Sequential substitutions in a helical minibinder modelled against an ATP-dependent DNA ligase

The target was an ATP-dependent DNA ligase from Pseudonocardiaceae, possibly a single domain of it; enzymes of this class use ATP to seal breaks in the DNA backbone. All structures and all binding changes described here were computed, the latter judged from how a structure prediction model rated each interface, and nothing was measured in the laboratory.

Target sequence: MGIEGCLIKRLDQPYRVGRNGDWIKVRHTVVVDAVVIGATGSPSTPVELLLARPDATGELRRIGLSQPLSPALRAQAGPHLALTGEPPVRVSTGQFGRGETEYKPVHPTLVVEVEVEGSVHAFTNRLRPTVHRLRSDLTLADLYPAP

The binder was a minibinder of 71 residues, and each mutant carried one substitution on the best design reached up to that point, called the parent sequence.

Starting binder sequence: GPRERVVRFLAFMLERFRRRRRREGRRYRISPKQFRQLERMERYLRGQPDLSEYERRVLREAERELREFAQ

Co-folded model of the target and the binder:
């Protein structure tokens, strides 16, 4: 949710601390559900997940490559992944191709809860989503708007 | 497992597509990306052992839709 009509679990905003120039960066994040469409590393113990959500037309659009998963999440996610058999896909993790990696495409079957930046401001566009947990209770269909 | 989820999503996409076609008529076309996604899921499921009758029905429907869009 959140401001857009689903429950966003409120993440406490960082506070400014001290008058001596020690600033905590203020972040506005939202928690959403996303489907996994790719993985880096071994499919059985993925390191990172390529995330997507349906847009208004129903087309899956990439959100981005997640931060590396915790060891527990790597173990939990692997059994849910099924490679499509397509060749690995390059994805940029930095500007002008200076940070590139490859992901292996997977069928869009695993739904995860992710924390993403809610702001559209350019400075934080490079923050990679953080995967919080698997949403075994959801299917991709649940990410589509009601008919 | 991934097999059951693929079946559910394939069925969901086929029904969603049928609803759109009823509303918008024969001019409605799925995107090439959606077509490839449907094709990949159909191929995956077809490759699985011991398909149930329900899974076979979903596959037949998917094949029909894929042929119609390929034309």

In the starting model, two binder helices and the loop between them lay against the target. On helix 1, binder F9 and F12 sat among target P108, L140, A141 and Y144, and binder R16 lay against target Y144. Nearer the start of that helix, binder R5 hydrogen-bonded to the target backbone at T109, S136 and L138, while binder P2 touched target H80 and A82 and binder V6 touched H107. The loop residue S31 hydrogen-bonded to target E59. On helix 2, binder K33 lay against target E59 and hydrogen-bonded to the backbone of L60, binder Q37 met P108, binder R40 formed a salt bridge with target E86, and binder Y44 rested on target A82 and H107.

In the Q37K variant, the predicted bond with the target was far weaker than in the parent sequence, which was retained. Binder Q37, on helix 2, had rested against target P108. With lysine there, the model no longer placed the binder with confidence, so no new contacts can be described. A likely reason is that a charged side chain was a poor exchange for a neutral one beside a proline.

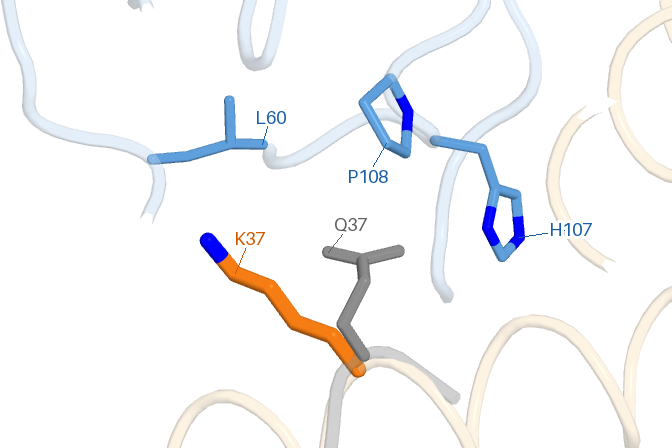
Binder Q37K, with the old side chain in gray, the new one in orange and target residues L60, H107 and P108 in blue. Only one of the repeated predictions is pictured each time, with dashes for its possible hydrogen bonds; the text goes by what most predictions agree on, which may be fewer bonds.

Adding R16S to the binder should make binding much weaker, according to the model, and the parent sequence stayed as it was. Binder R16, on helix 1, had lain along the ring of target Y144. The serine variant gave no reliable placement on the target. Serine is much smaller than arginine, and probably could not cover the tyrosine.

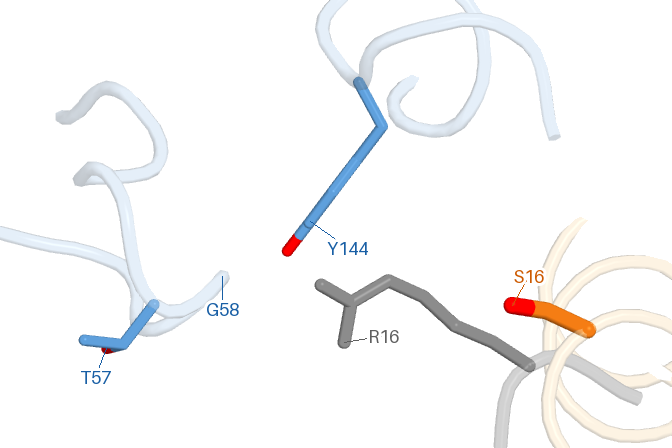
Binder R16S, shown with target residues T57, G58 and Y144.

There is reason to expect that Y44T makes binding to the target stronger, since it was predicted to improve on the parent sequence, and it was carried forward. Binder Y44, on helix 2, had packed against target A82 and H107. Threonine kept the contact with H107 and added a hydrogen bond to it. Elsewhere, binder R5 gained contact with target H80 but lost its hydrogen bonds to the backbone of S136 and L138, F9 reached T109, F12 reached L140, and P2 moved off H80. The smaller polar side chain may simply have suited the histidine better than the bulky ring did, although the other shifts could also have contributed.

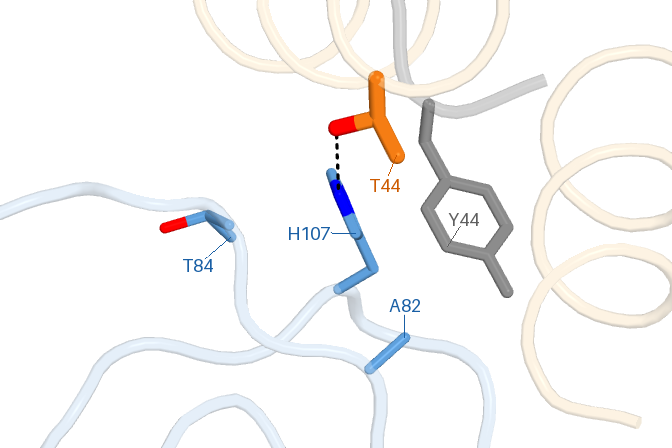
Binder Y44T, shown with target residues A82, T84 and H107.

The next mutant was the parent sequence, now with T44, carrying S31N, which fell far below that parent in predicted binding and was not kept. Binder S31, in the loop between the helices, made only slight contact with target E59 in this parent. Asparagine left the model without a dependable pose. It is the larger side chain and may have crowded the loop, but so slight a contact does not account for so large a loss.

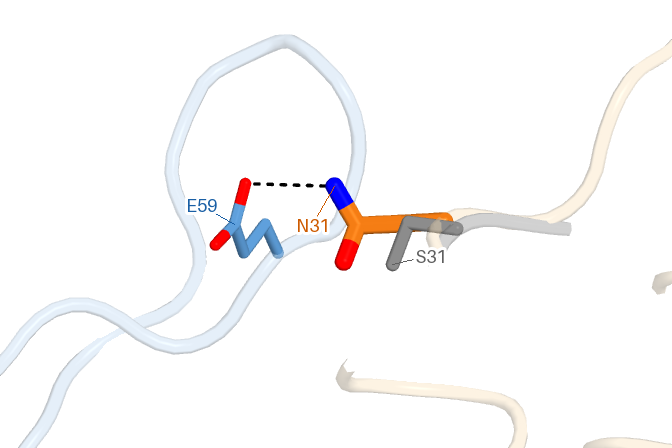
Binder S31N, shown with target residue E59.

Modelling of Q37V suggested far poorer binding to the target, and the parent sequence was unchanged. Binder Q37 still rested on target P108 before the substitution; afterwards, no trustworthy arrangement was obtained. Valine is neutral, so charge cannot be the explanation here as it might be for Q37K. What valine lacks is glutamine's length and polar end, and one or both may be needed at this position.

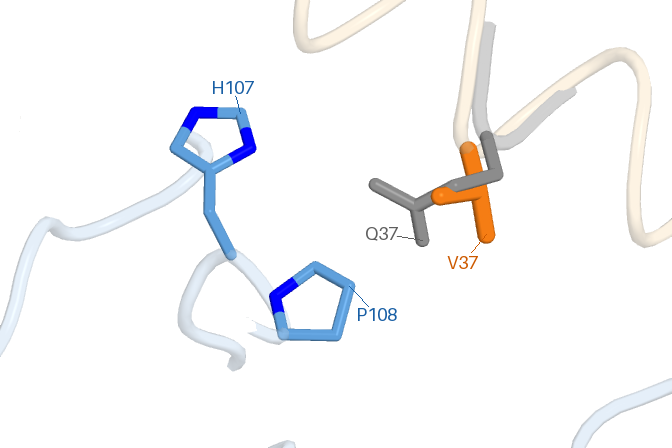
Binder Q37V, shown with target residues H107 and P108.

For F12M, the computed effect was strongly unfavorable for binding, and the parent sequence stood. Binder F12, on helix 1, had packed against target L140, A141 and Y144. With methionine, the predicted placement became unreliable. Methionine is also hydrophobic, so greasiness alone was apparently not enough; the flat aromatic ring was probably what the site used.

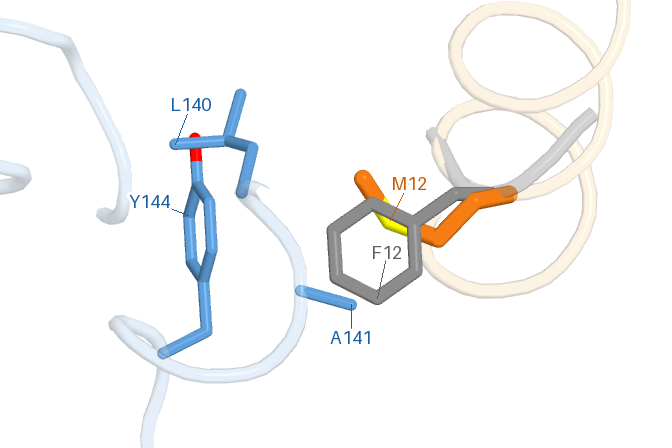
Binder F12M in the parent with F9, shown with target residues L140, A141 and Y144.

In the F9E variant, the predicted bond with the target was stronger than in the parent sequence, and E9 was carried forward. Binder F9, on helix 1, had touched target P108, T109, L140 and Y144. Glutamate kept T109 and L140, gave up P108 and Y144, and its side chain hydrogen-bonded to the backbone of L140. Binder R8 also came into contact with target T139, while P2 lost A82, M13 lost Y144 and R16 lost a hydrogen bond to the backbone of P145. The new polar bond may have more than repaid the lost ring contacts.

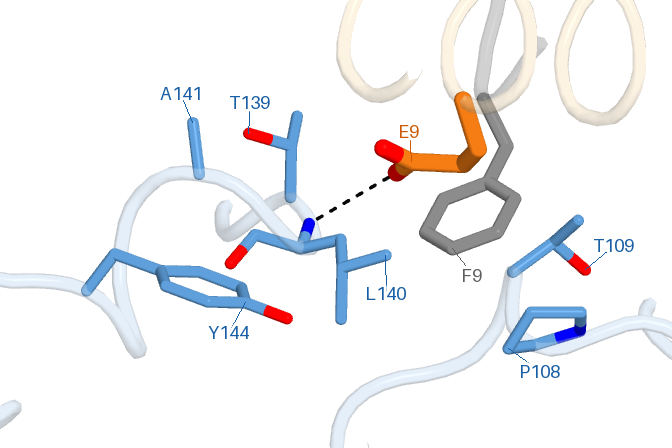
Binder F9E, shown with target residues P108, T109, T139, L140, A141 and Y144.

Adding M41K to the binder should make binding much weaker, by the model's estimate, and the parent sequence was retained. Binder M41, on helix 2, had packed against target H107. The lysine variant yielded no confident complex. Replacing a hydrophobic side chain with a charged one probably cost the packing at this spot.

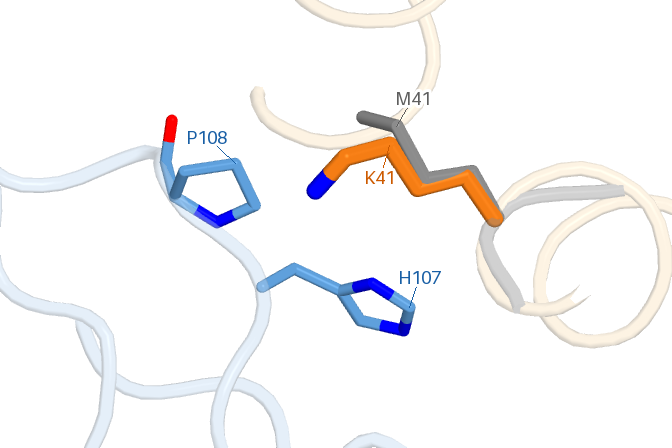
Binder M41K, shown with target residues H107 and P108.

There is reason to expect that M13Q makes binding to the target far weaker, and it was not carried forward. Binder M13, on helix 1, had packed against target L140. Glutamine formed a hydrogen bond to target Y144 instead, but binder E9 lost both its contact with T109 and its hydrogen bond to the L140 backbone, and F12 came away from L140. A polar side chain was probably a poor partner for the leucine, and the single new bond did not make up for what was lost around it.

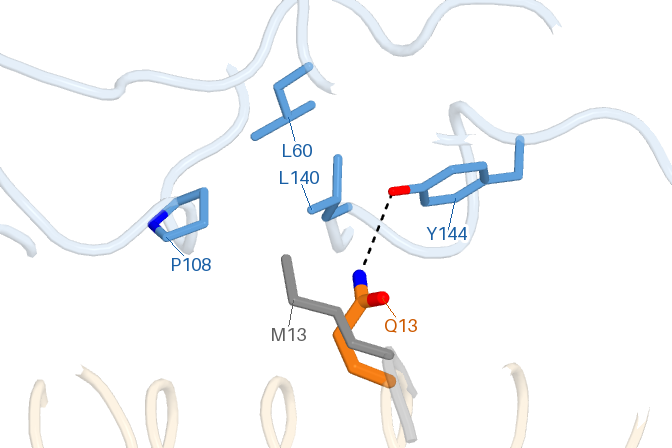
Binder M13Q, shown with target residues L60, P108, L140 and Y144.

The next mutant carried E9D, and its predicted binding was far below that of the parent sequence, which was kept. Binder E9 had touched target T109 and L140 and hydrogen-bonded to the L140 backbone. Aspartate has the same charge, yet the model could not settle on a pose. The difference is one carbon of length, so the shorter acid may have failed to reach.

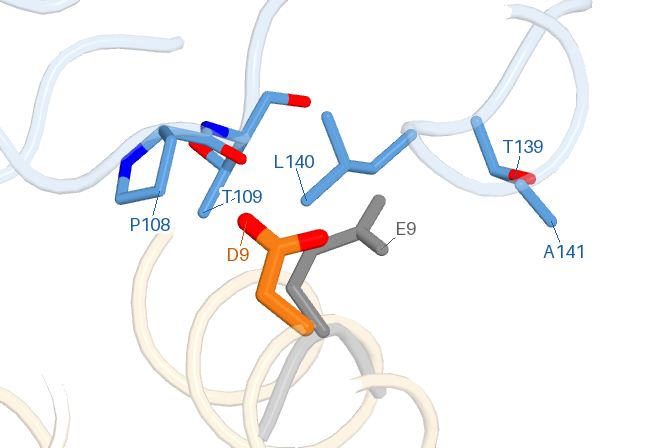
Binder E9D, shown with target residues P108, T109, T139, L140 and A141.

Modelling of E9Q likewise addressed this position and suggested far poorer binding to the target, leaving the parent sequence in place. Glutamine is about as long as glutamate and can also hydrogen-bond, but it carries no charge, and its placement was not credible. The negative charge therefore seems to matter as well as the length, though the listed contacts of E9 do not show why.

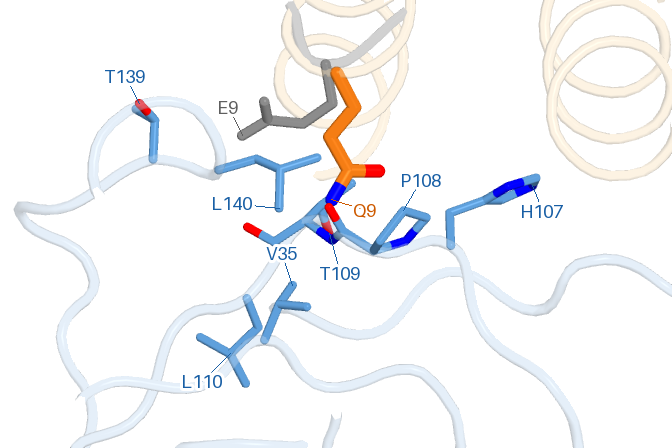
Binder E9Q, shown with target residues V35, H107, P108, T109, L110, T139 and L140.

For K33E, the predicted effect was strongly unfavorable for binding, and the substitution was dropped. Binder K33, at the start of helix 2, had lain against target E59, with its side chain hydrogen-bonded to the backbone of L60. Glutamate left no confident pose. It would have set a negative charge beside the target's own glutamate, and repulsion is the likely cause.

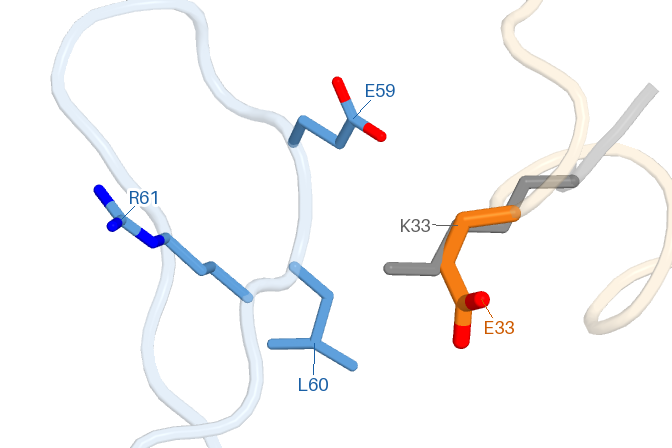
Binder K33E, shown with target residues E59, L60 and R61.

In the K33N variant, the bond with the target was predicted to be far weaker than in the parent sequence, which stayed in use. Asparagine kept contact with target E59 and hydrogen-bonded to it, but the bond to the L60 backbone was gone. Binder M41 gained contact with target P108 while Q37 lost it. Asparagine is shorter than lysine and uncharged, so it probably could not replace lysine's reach or its attraction to the glutamate.

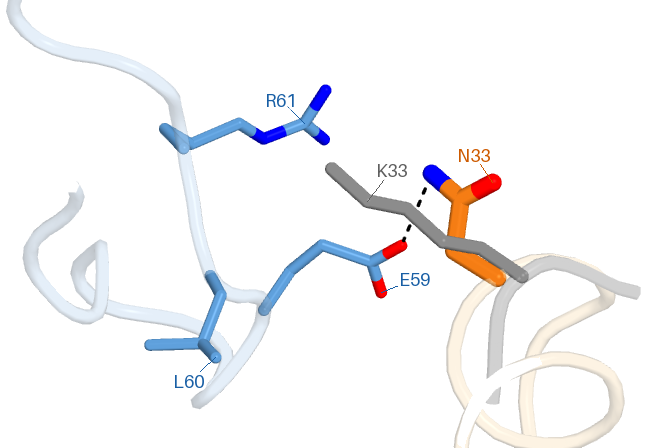
Binder K33N, shown with target residues E59, L60 and R61.

Adding F12M to the binder, this time with E9 and not F9 in the parent, should make binding much weaker, the model indicated, and the parent sequence was retained. Binder F12 again covered target L140, A141 and Y144 beforehand, and methionine again gave no reliable pose. The preference for an aromatic ring thus appeared not to depend on whether position 9 held phenylalanine or glutamate.

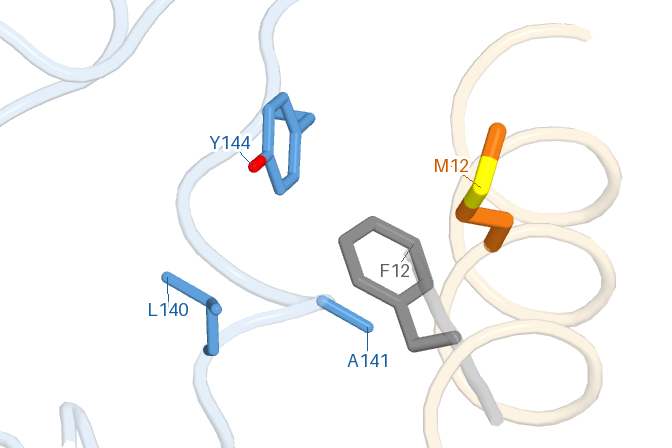
Binder F12M in the parent with E9, shown with target residues L140, A141 and Y144.

There is reason to expect that R16Y makes binding to the target stronger; it was predicted to surpass the parent sequence and was carried forward. Binder R16 had touched only target Y144. Tyrosine kept that contact, added G58 and P147, and hydrogen-bonded through its side chain to the backbone of P145. Binder R20 also gained contact with P147, and the side chain of Q34 formed a hydrogen bond to the backbone of G58. A large aromatic side chain with a polar end plausibly suited this mixed surface, where the small serine had not.

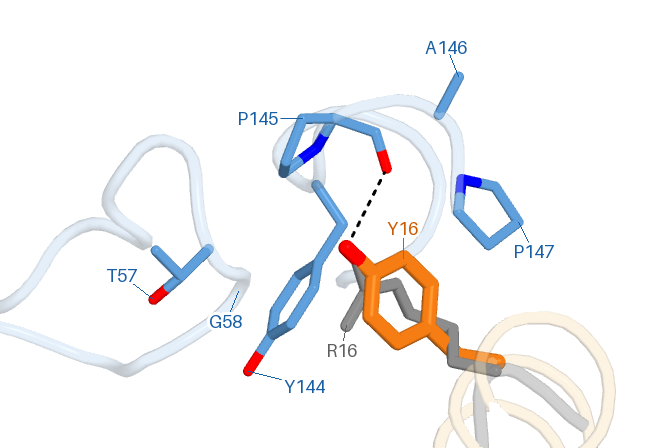
Binder R16Y, shown with target residues T57, G58, Y144, P145, A146 and P147.

The next mutant carried Q34N, which exceeded the parent sequence in predicted binding and became the new parent. Binder Q34, on helix 2, had hydrogen-bonded to the backbone of target G58. Asparagine gave up that bond and packed against target E59 instead. The shorter side chain may have sat more comfortably there, but the exchange of one contact for another does not clearly explain the gain.

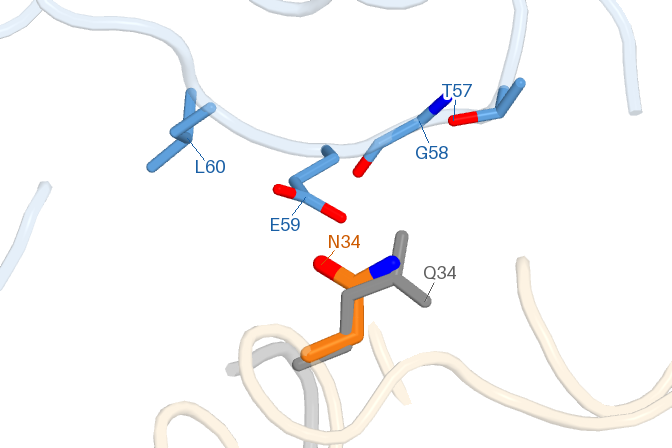
Binder Q34N, shown with target residues T57, G58, E59 and L60.

Modelling of N34S suggested essentially unchanged binding to the target, and the parent sequence kept N34. Serine made only slight contact with target G58 and E59. Meanwhile, binder F17 touched G58, and the side chains of R20 and Y28 hydrogen-bonded to the backbone of A56 and T57 respectively. These gains may have offset the thinner contact at position 34.

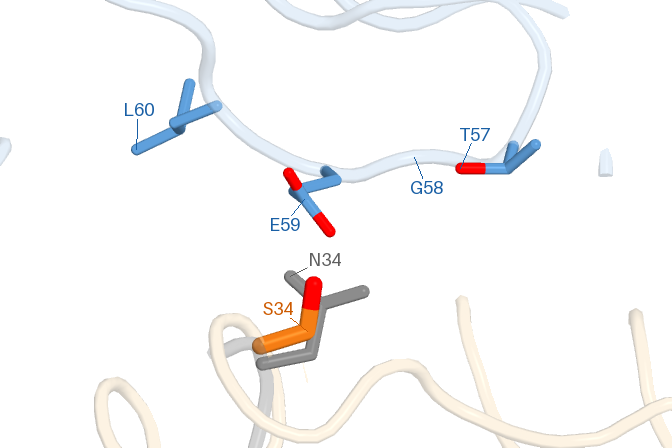
Binder N34S, shown with target residues T57, G58, E59 and L60.

For F17D, the predicted effect was strongly unfavorable for binding, and the parent sequence was left as it was. Binder F17, on helix 1, had only brushed target T57 and G58, and aspartate gave no dependable pose. A hydrophobic ring was exchanged for a small charged group, which may have been costly at the edge of the interface, but contacts so light do not explain the size of the loss.

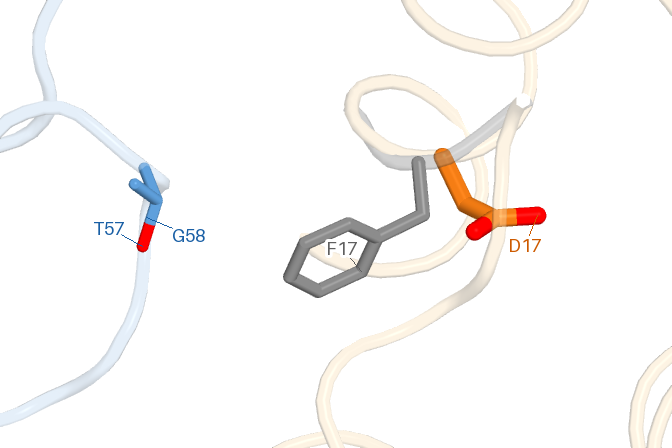
Binder F17D, shown with target residues T57 and G58.

The best design was therefore the parent carrying Y44T/F9E/R16Y/Q34N, which was predicted to bind far better than the starting design, with a confidently modelled interface.

Final binder sequence: GPRERVVRELAFMLEYFRRRRRREGRRYRISPKNFRQLERMERTLRGQPDLSEYERRVLREAERELREFAQ

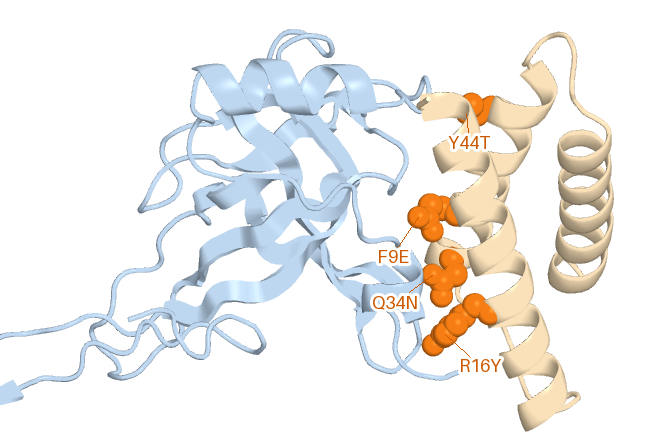
The whole final complex, with the target in pale blue, the binder in pale orange and the side chains that differ from the start as orange spheres.

Taken together, the predictions favor a binder whose helix 1 offers an aromatic ring at position 12 for target L140, A141 and Y144, a hydrophobic side chain at 13 for L140, and a tyrosine at 16 that spans G58, Y144 and P147. Position 9 favored glutamate over phenylalanine, aspartate and glutamine, which points to both length and negative charge. On helix 2, a long, positively charged side chain at 33 suited target E59, a hydrophobic one at 41 suited H107 and P108, and glutamine at 37 was preferred beside P108 to either lysine or valine. Threonine at 44 was favored next to H107, and position 34 accepted asparagine or serine about equally. Binder R40, which was never varied, kept its salt bridge with target E86. The predictions advise against an acid at 33, a lysine at 37 or 41, a small side chain at 16, and changes to S31 or F17, although the reasons for the last two remain unclear.